# Substitutions in a nanobody designed against mannose-6-phosphate isomerase

The binder covers a patch of strands and adjoining loops on its target, a cupin-superfamily mannose-6-phosphate isomerase from Actinomycetes. All structures are computed, so every effect on binding is a prediction rather than a measurement.

Target: MAYYFPGADGVERSFSGVTIRNLIAGPERTVSVAAVNLDGVHPPSISKLSDRAYYIIHGEVEVTVGSETFVASSGDAVFVPKTTRHSLVGKAEYVVVNVPPFDPSAEEAAD

Starting nanobody: EVQLVESGGGLVQPGRSLTLSCAASGFSVSSYLMTWYRQAPGKQRELVAFIHNRVISYADSVKGRFTISRDNAKNSIYLQMNSLRPEDTALYYCAAINPERATFGNLGEYWGQGTQVTVSS

Numbering runs sequentially along each chain, not by an antibody scheme. CDR1, CDR2 and CDR3 are the nanobody's variable loops. Each trial modifies the current lead, the best design so far.

## 1. F104L

F104L replaces a CDR3 aromatic ring with a smaller, branched side chain. The starting design has no reliable placement on the target, so the partners of its Phe104 are unknown. The substitution leaves the nanobody a weaker predicted binder. Placement remains uncertain, and no contact explains the decline.

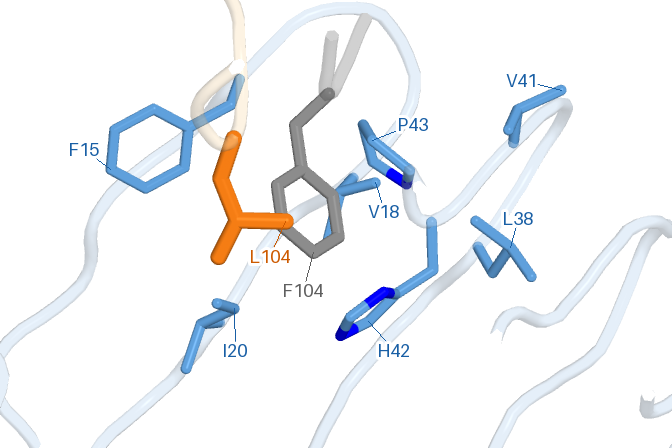
F104L near target Phe15, His42 and Pro43, with the old side chain gray, the new one orange and target residues blue. The close-ups each come from a single predicted structure, whose polar contacts are dashed; some don't hold up in repeat predictions, and the text doesn't count them.

## 2. T103A, G105D, N106F

In CDR3, T103A removes a hydroxyl, G105D adds a charge and N106F adds a ring, all at positions without known partners. The resulting complex is likely looser than with the current lead. No dependable binding mode emerges to show why.

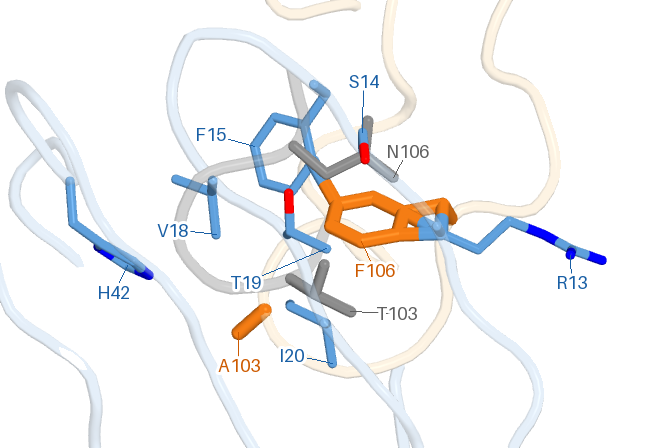
N106F and T103A near target Arg13, Phe15 and Val18, with the old binder superimposed on the new placement.

## 3. L33I, V55A, L107F

L33I in CDR1, V55A in CDR2 and L107F in CDR3 reshape hydrophobic residues whose contacts are undefined. Versus the current lead, the variant is predicted to bind worse. Its position is also unresolved, leaving the cause open.

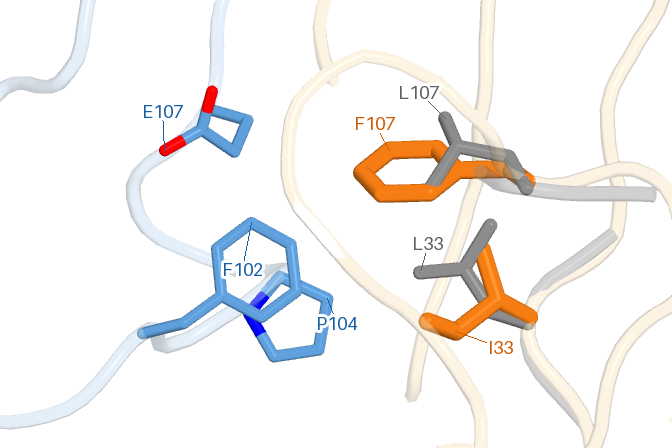
L107F and L33I with target Phe102, Pro104 and Glu107, the old binder overlaid on the new placement.

## 4. R54L, F104I, G105S

R54L removes a CDR2 charge, while F104I and G105S alter neighboring CDR3 residues; none has an established partner. Together they leave the nanobody a weaker binder in the prediction. Again, there is no trustworthy interface to interpret.

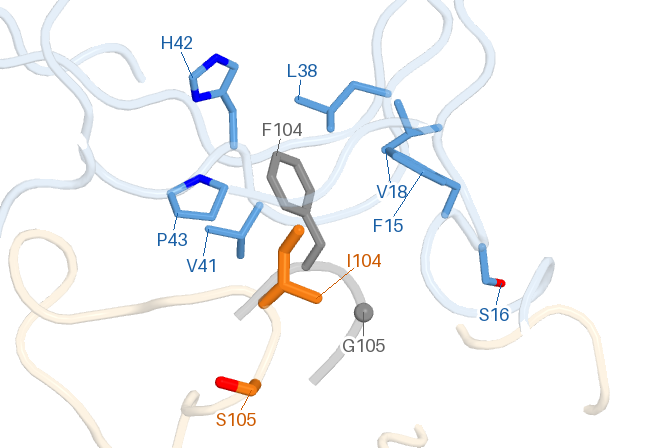
F104I and G105S beside target Phe15, Ser16, His42 and Pro43.

## 5. F50L, H52Y, V55I

F50L, H52Y and V55I all change CDR2 residues with no assigned contacts. The complex bearing them is likely tighter than with the current lead, and all three are carried forward.

The binder now takes a well-defined position. Its Leu50 rests on target Gly90, its Tyr52 on target Glu62 and Val89, and its Ile55 on target Glu60, Val61, Glu62 and Val71. These side chains plausibly fit the exposed strands better, although their contributions cannot be separated.

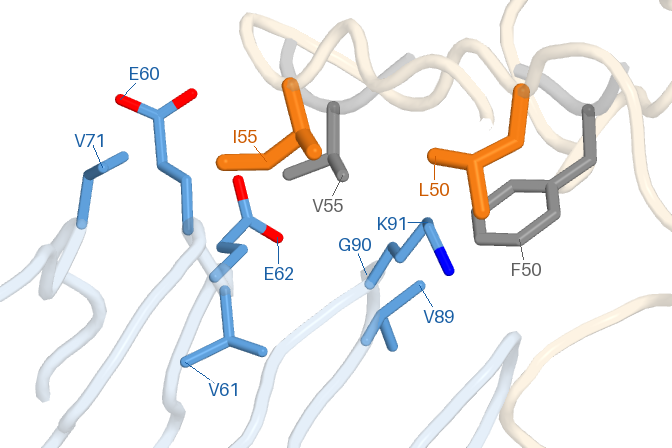
V55I and F50L with target Glu60, Val61, Val71 and Gly90.

## 6. G105S

G105S adds a small polar side chain to a CDR3 glycine that grazes target Phe15 and Ser16. Versus the current lead, the variant is expected to bind far worse. It loses its defined placement, perhaps because the loop, in this particular sequence, relies on glycine's backbone freedom.

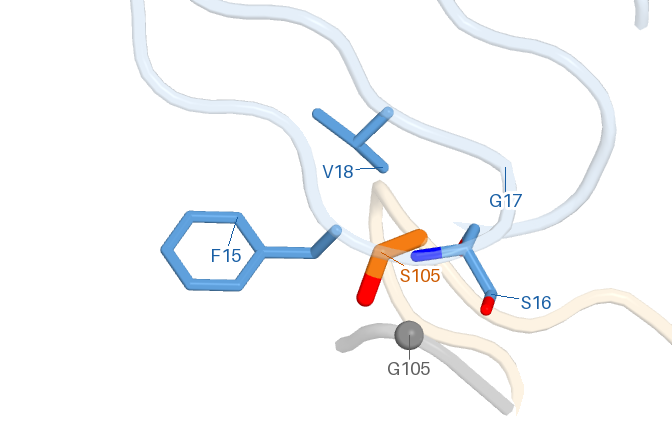
G105S near target Phe15 and Ser16, with the variant overlaid on the earlier design.

## 7. Y52R, I97V, E100Q

Y52R replaces the CDR2 ring lying on target Glu62 and Val89. In CDR3, I97V shortens a residue that brushes target Val41, and E100Q neutralizes the salt-bridge partner of target Arg85. The set leaves the nanobody a far weaker predicted binder. Its contacts become uncertain; losing either the ring or the charge pair could contribute.

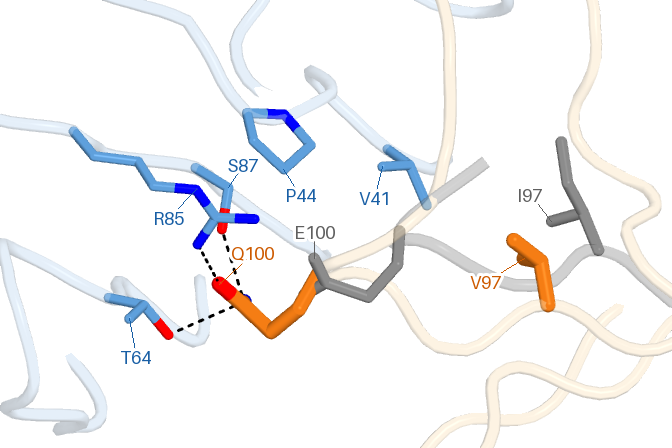
E100Q and I97V with target Val41, Pro44 and Arg85.

## 8. I56R, I97W, L107K

I56R in CDR2 and I97W in CDR3 enlarge residues in marginal contact with target Glu60 and Val41, respectively, while L107K charges a residue lying against target Ser16. The complex is likely much looser than with the current lead. No reliable arrangement remains, possibly because the added bulk or charge fits poorly.

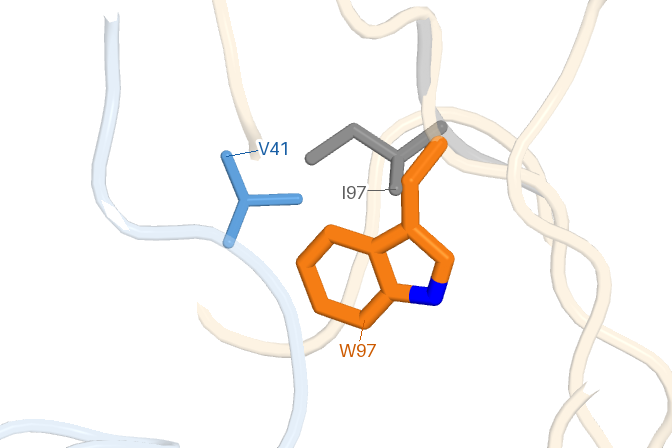
I97W beside target Val41, with the variant superimposed on the earlier design.

## 9. L33I, F104I, L107D

L33I alters the binder's contact with target Gly40 and Val89, F104I its contact with Val18, His42 and Pro43, and L107D its contact with Ser16. Versus the current lead, predicted binding is far worse. The variant has no settled position, which may reflect disturbing several nonpolar side chains at once.

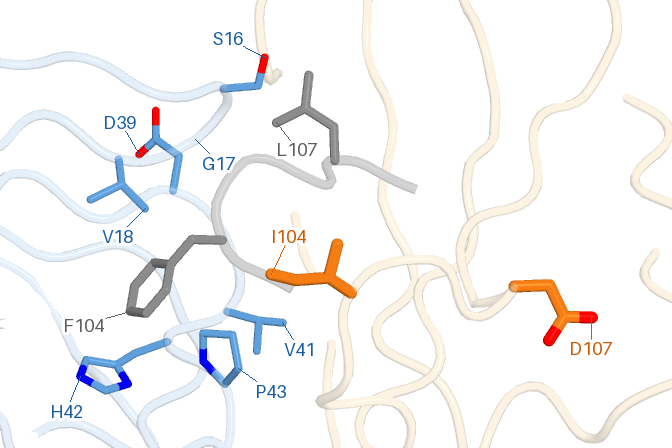
F104I and L107D near target Ser16, Val18, His42 and Pro43, overlaid on the earlier design's placement.

## 10. E109I

E109I exchanges an acidic CDR3 residue, which has no persistent target contact, for a hydrophobic one. It leaves the nanobody a far stronger predicted binder and is carried forward.

Ile109 makes no lasting contact either, but the loop's other contacts shift. Binder Ile97 settles against target Val41, and binder Ala102 and Leu107 meet target Pro43. Meanwhile, Ala102 leaves target Val41 and binder Phe104 leaves target Val18. The benefit is probably indirect, arising from how CDR3 is seated.

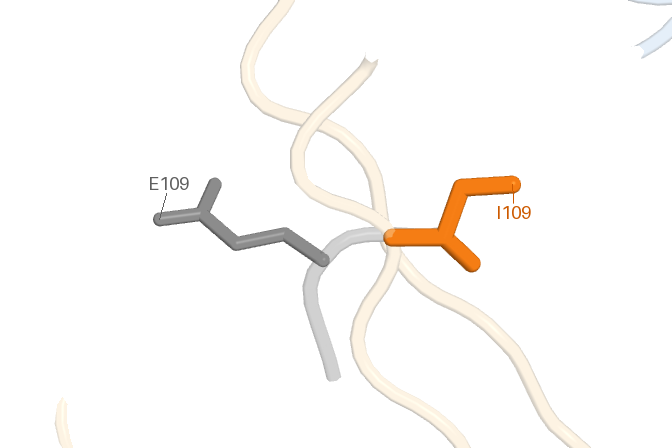
E109I, with no target residue near enough to be drawn.

## 11. L50F, N53R, I56T

In CDR2, L50F enlarges the residue over target Gly90, N53R replaces a hydrogen-bond partner of target Glu62, and I56T changes a residue skimming target Glu60. The complex is likely far looser than with the current lead.

Binder Phe50 additionally reaches target Asp39 and Gly40, Arg53 forms a salt bridge to target Glu62, and Thr56 has no stable partner. However, binder Ile55, Ile97 and Pro99 lose their packing with target Val71, Val41 and Val89, respectively. The larger side chains may gain local contacts at the expense of overall fit.

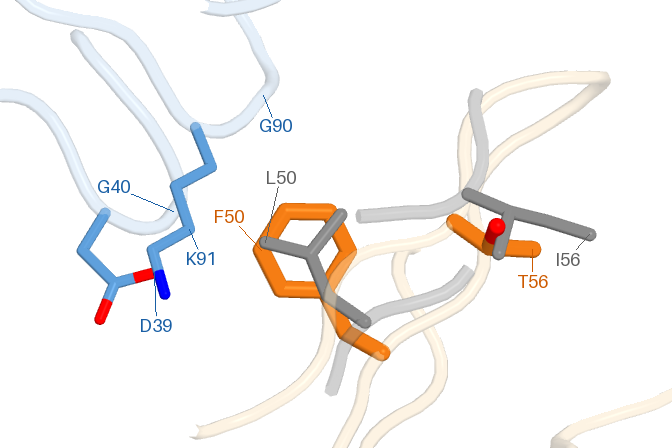
L50F and I56T with target Asp39, Gly40, Gly90 and Lys91.

## 12. S28T, L50F, Y52H

S28T changes a CDR1 residue with no regular partner, while L50F and Y52H restore the starting residues opposite target Gly90, Glu62 and Val89. Versus the current lead, the variant is predicted to bind much worse.

Binder Phe50 touches target Gly90 and Lys91, and His52 keeps tyrosine's partners while hydrogen bonding to Glu62. Binder Leu47, Ile55 and Leu107 lose target Asp39, Val71 and Pro43, respectively, again suggesting poorer seating.

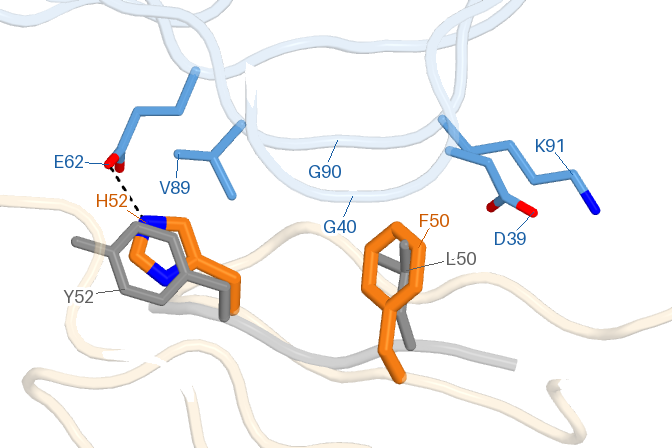
L50F and Y52H with target Glu62, Val89, Gly90 and Lys91.

## 13. Y58L

Y58L removes a CDR2 ring that only grazes target Lys91. It leaves the nanobody an about equally good predicted binder and is not retained. Leu58 makes similarly faint contact, suggesting that this position contributes little.

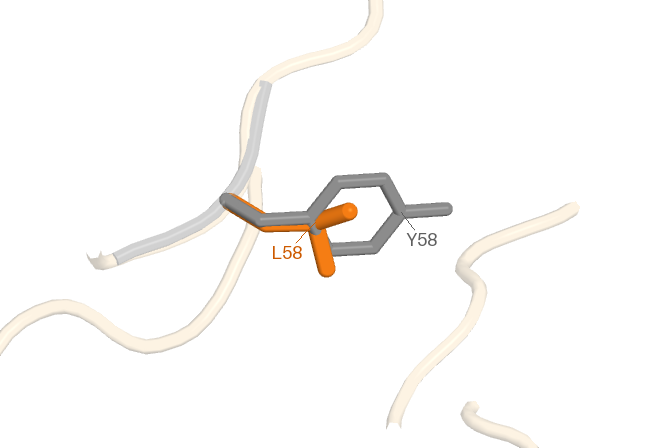
Y58L, with no target residue within drawing range.

## 14. S57W, I97F, T103V

S57W in CDR2 and I97F in CDR3 put rings at positions adjoining target Lys91 and Val41, respectively; T103V removes a hydroxyl from a residue brushing target Pro43. The complex is likely far looser than with the current lead. Its geometry becomes uncertain, and crowding by either ring is a possible cause.

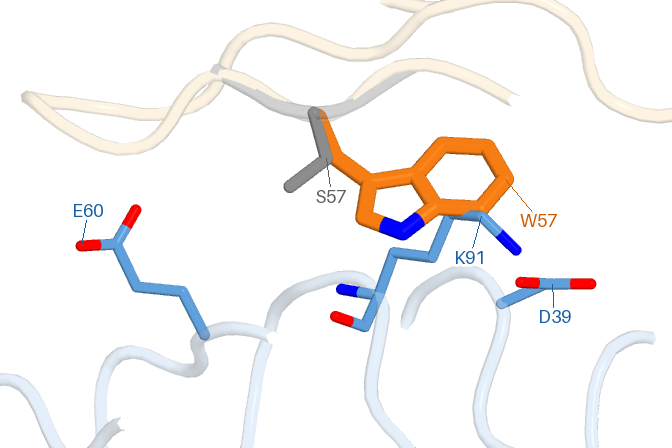
S57W near target Asp39, Glu60 and Lys91, with the variant overlaid on the earlier design.

## 15. I55N

I55N places an amide where the CDR2 isoleucine nestles against target Glu60, Val61 and Val71. Versus the current lead, computed binding is far worse. The binder no longer docks reliably, probably because a polar side chain cannot replace the hydrophobic packing against the valines.

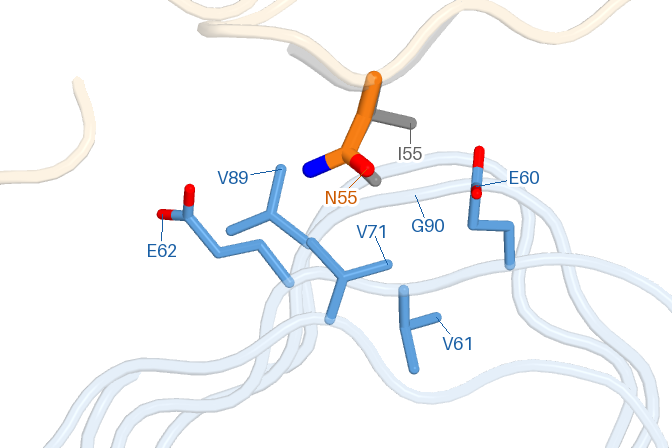
I55N near target Glu60, Val61 and Val71, superimposed on the earlier design's placement.

## 16. N53H, R101K, G105S

N53H replaces the CDR2 asparagine hydrogen bonded to target Glu62, while R101K and G105S change CDR3 residues that lack consistent target contacts. The combination leaves the nanobody a stronger predicted binder, and all three are carried forward.

His53 preserves the hydrogen bond and packing with Glu62; Lys101 and Ser105 acquire no stable partners. Binder Phe104 gains a backbone hydrogen bond to target Ser16, while binder Leu107 releases target Pro43. A CDR3 adjustment may help, but no single substitution can be credited. G105S was strongly unfavorable alone in trial 6, so its effect appears to depend on the surrounding sequence.

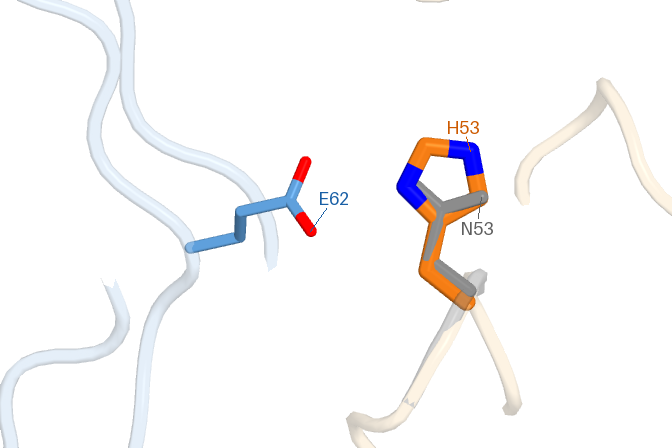
N53H beside target Glu62.

## 17. S57Q

S57Q lengthens the small CDR2 residue lying against target Lys91. The complex is likely much looser than with the current lead. Gln57 still meets Lys91, so the contacts do not explain the decline, although limited room is one possibility.

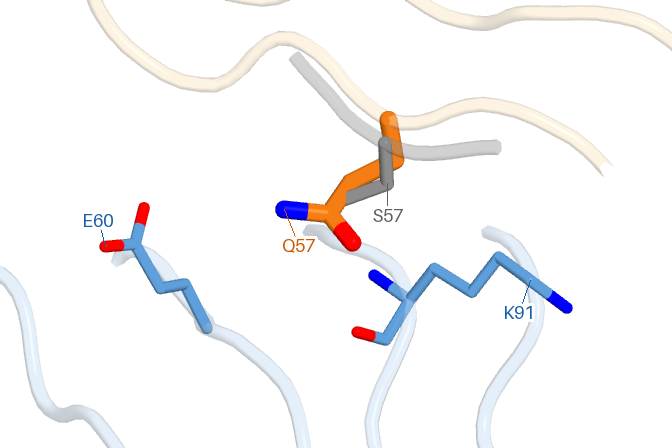
S57Q with target Glu60 and Lys91.

## 18. P99V

P99V replaces the CDR3 proline resting on target Val41 and Val89. Versus the current lead, the variant is predicted to bind about equally well, and proline is kept. Val99 retains both partners, and binder Leu107 gains contact with Val41. Either compact nonpolar residue apparently suffices.

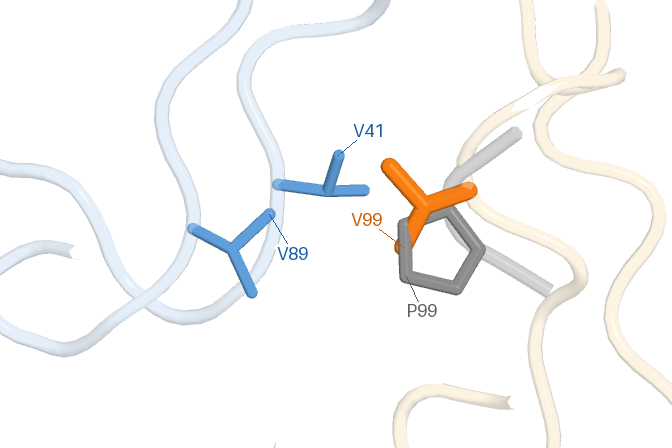
P99V with target Val41 and Val89.

## 19. L50Y, Y58M, E100Q

L50Y enlarges the binder residue over target Gly90, Y58M changes one grazing target Lys91, and E100Q removes the charge paired with target Arg85. They leave the nanobody a far weaker predicted binder.

Binder Tyr50 hydrogen bonds to target Asp39 and the backbones of Gly40 and Gly90, and binder Ser57 also bonds to Asp39. Met58 stays peripheral, while Gln100 holds Arg85 by a hydrogen bond only. Binder Leu33, Leu47 and Tyr52 lose packing with target Val89, Asp39 and Glu62, respectively. The new hydrogen bonds apparently fail to repay the lost packing and salt bridge.

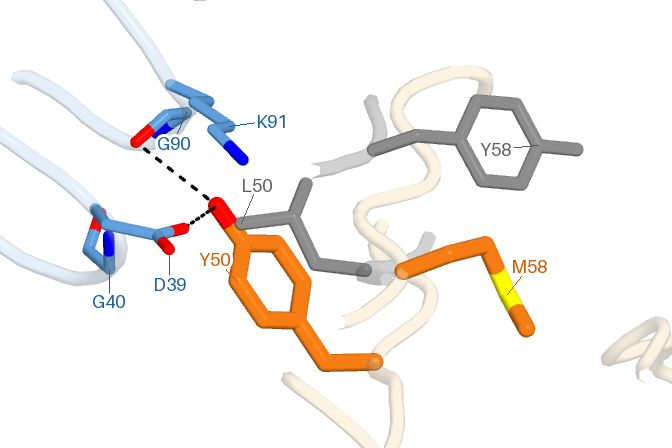
L50Y and Y58M with target Asp39, Gly40, Gly90 and Lys91.

## The final design and what the target favors

The best design comes from trial 16 and carries F50L, H52Y, N53H, V55I, R101K, G105S and E109I. It has a confidently modeled interface and is predicted to bind far better than the starting nanobody.

Final design: EVQLVESGGGLVQPGRSLTLSCAASGFSVSSYLMTWYRQAPGKQRELVALIYHRIISYADSVKGRFTISRDNAKNSIYLQMNSLRPEDTALYYCAAINPEKATFSNLGIYWGQGTQVTVSS

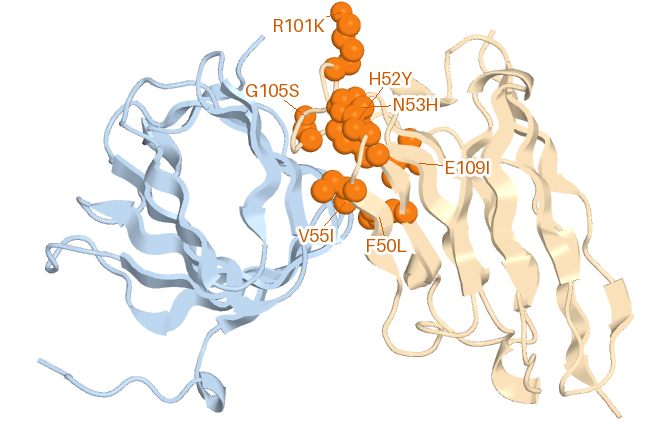
The whole final complex, with the target pale blue, the binder pale orange and side chains that differ from the start as orange spheres.

On the target's strands, the predictions favor a closely fitting CDR2. The clearest preferences, each tested alone, are hydrophobic Ile55 against target Val61 and Val71, and small Ser57 beside target Lys91. Combined substitutions also support aliphatic Leu50 over target Gly90, aromatic Tyr52 on target Glu62 and Val89, and a hydrogen-bonding His53 at Glu62. Binder Leu33 and framework Leu47 add further packing.

Around the target's loops, the favored CDR3 is largely nonpolar: Ile97 and either proline or valine at 99 cover target Val41, Ala102 meets target Pro43, and Phe104 lies against target Phe15, His42 and Pro43. Acidic binder Glu100 pairs with target Arg85. Isoleucine is strongly preferred to glutamate at binder position 109 despite having no steady target contact, whereas position 58 accepts tyrosine or leucine.

The predictions disfavor asparagine at binder position 55 and longer side chains at 57. Variants with rings at 50 or 97, a charge at 107, or a neutralized Glu100 also fare poorly, although all carry other changes. Overall, they favor preserving packing across the whole patch over adding local contacts at its expense.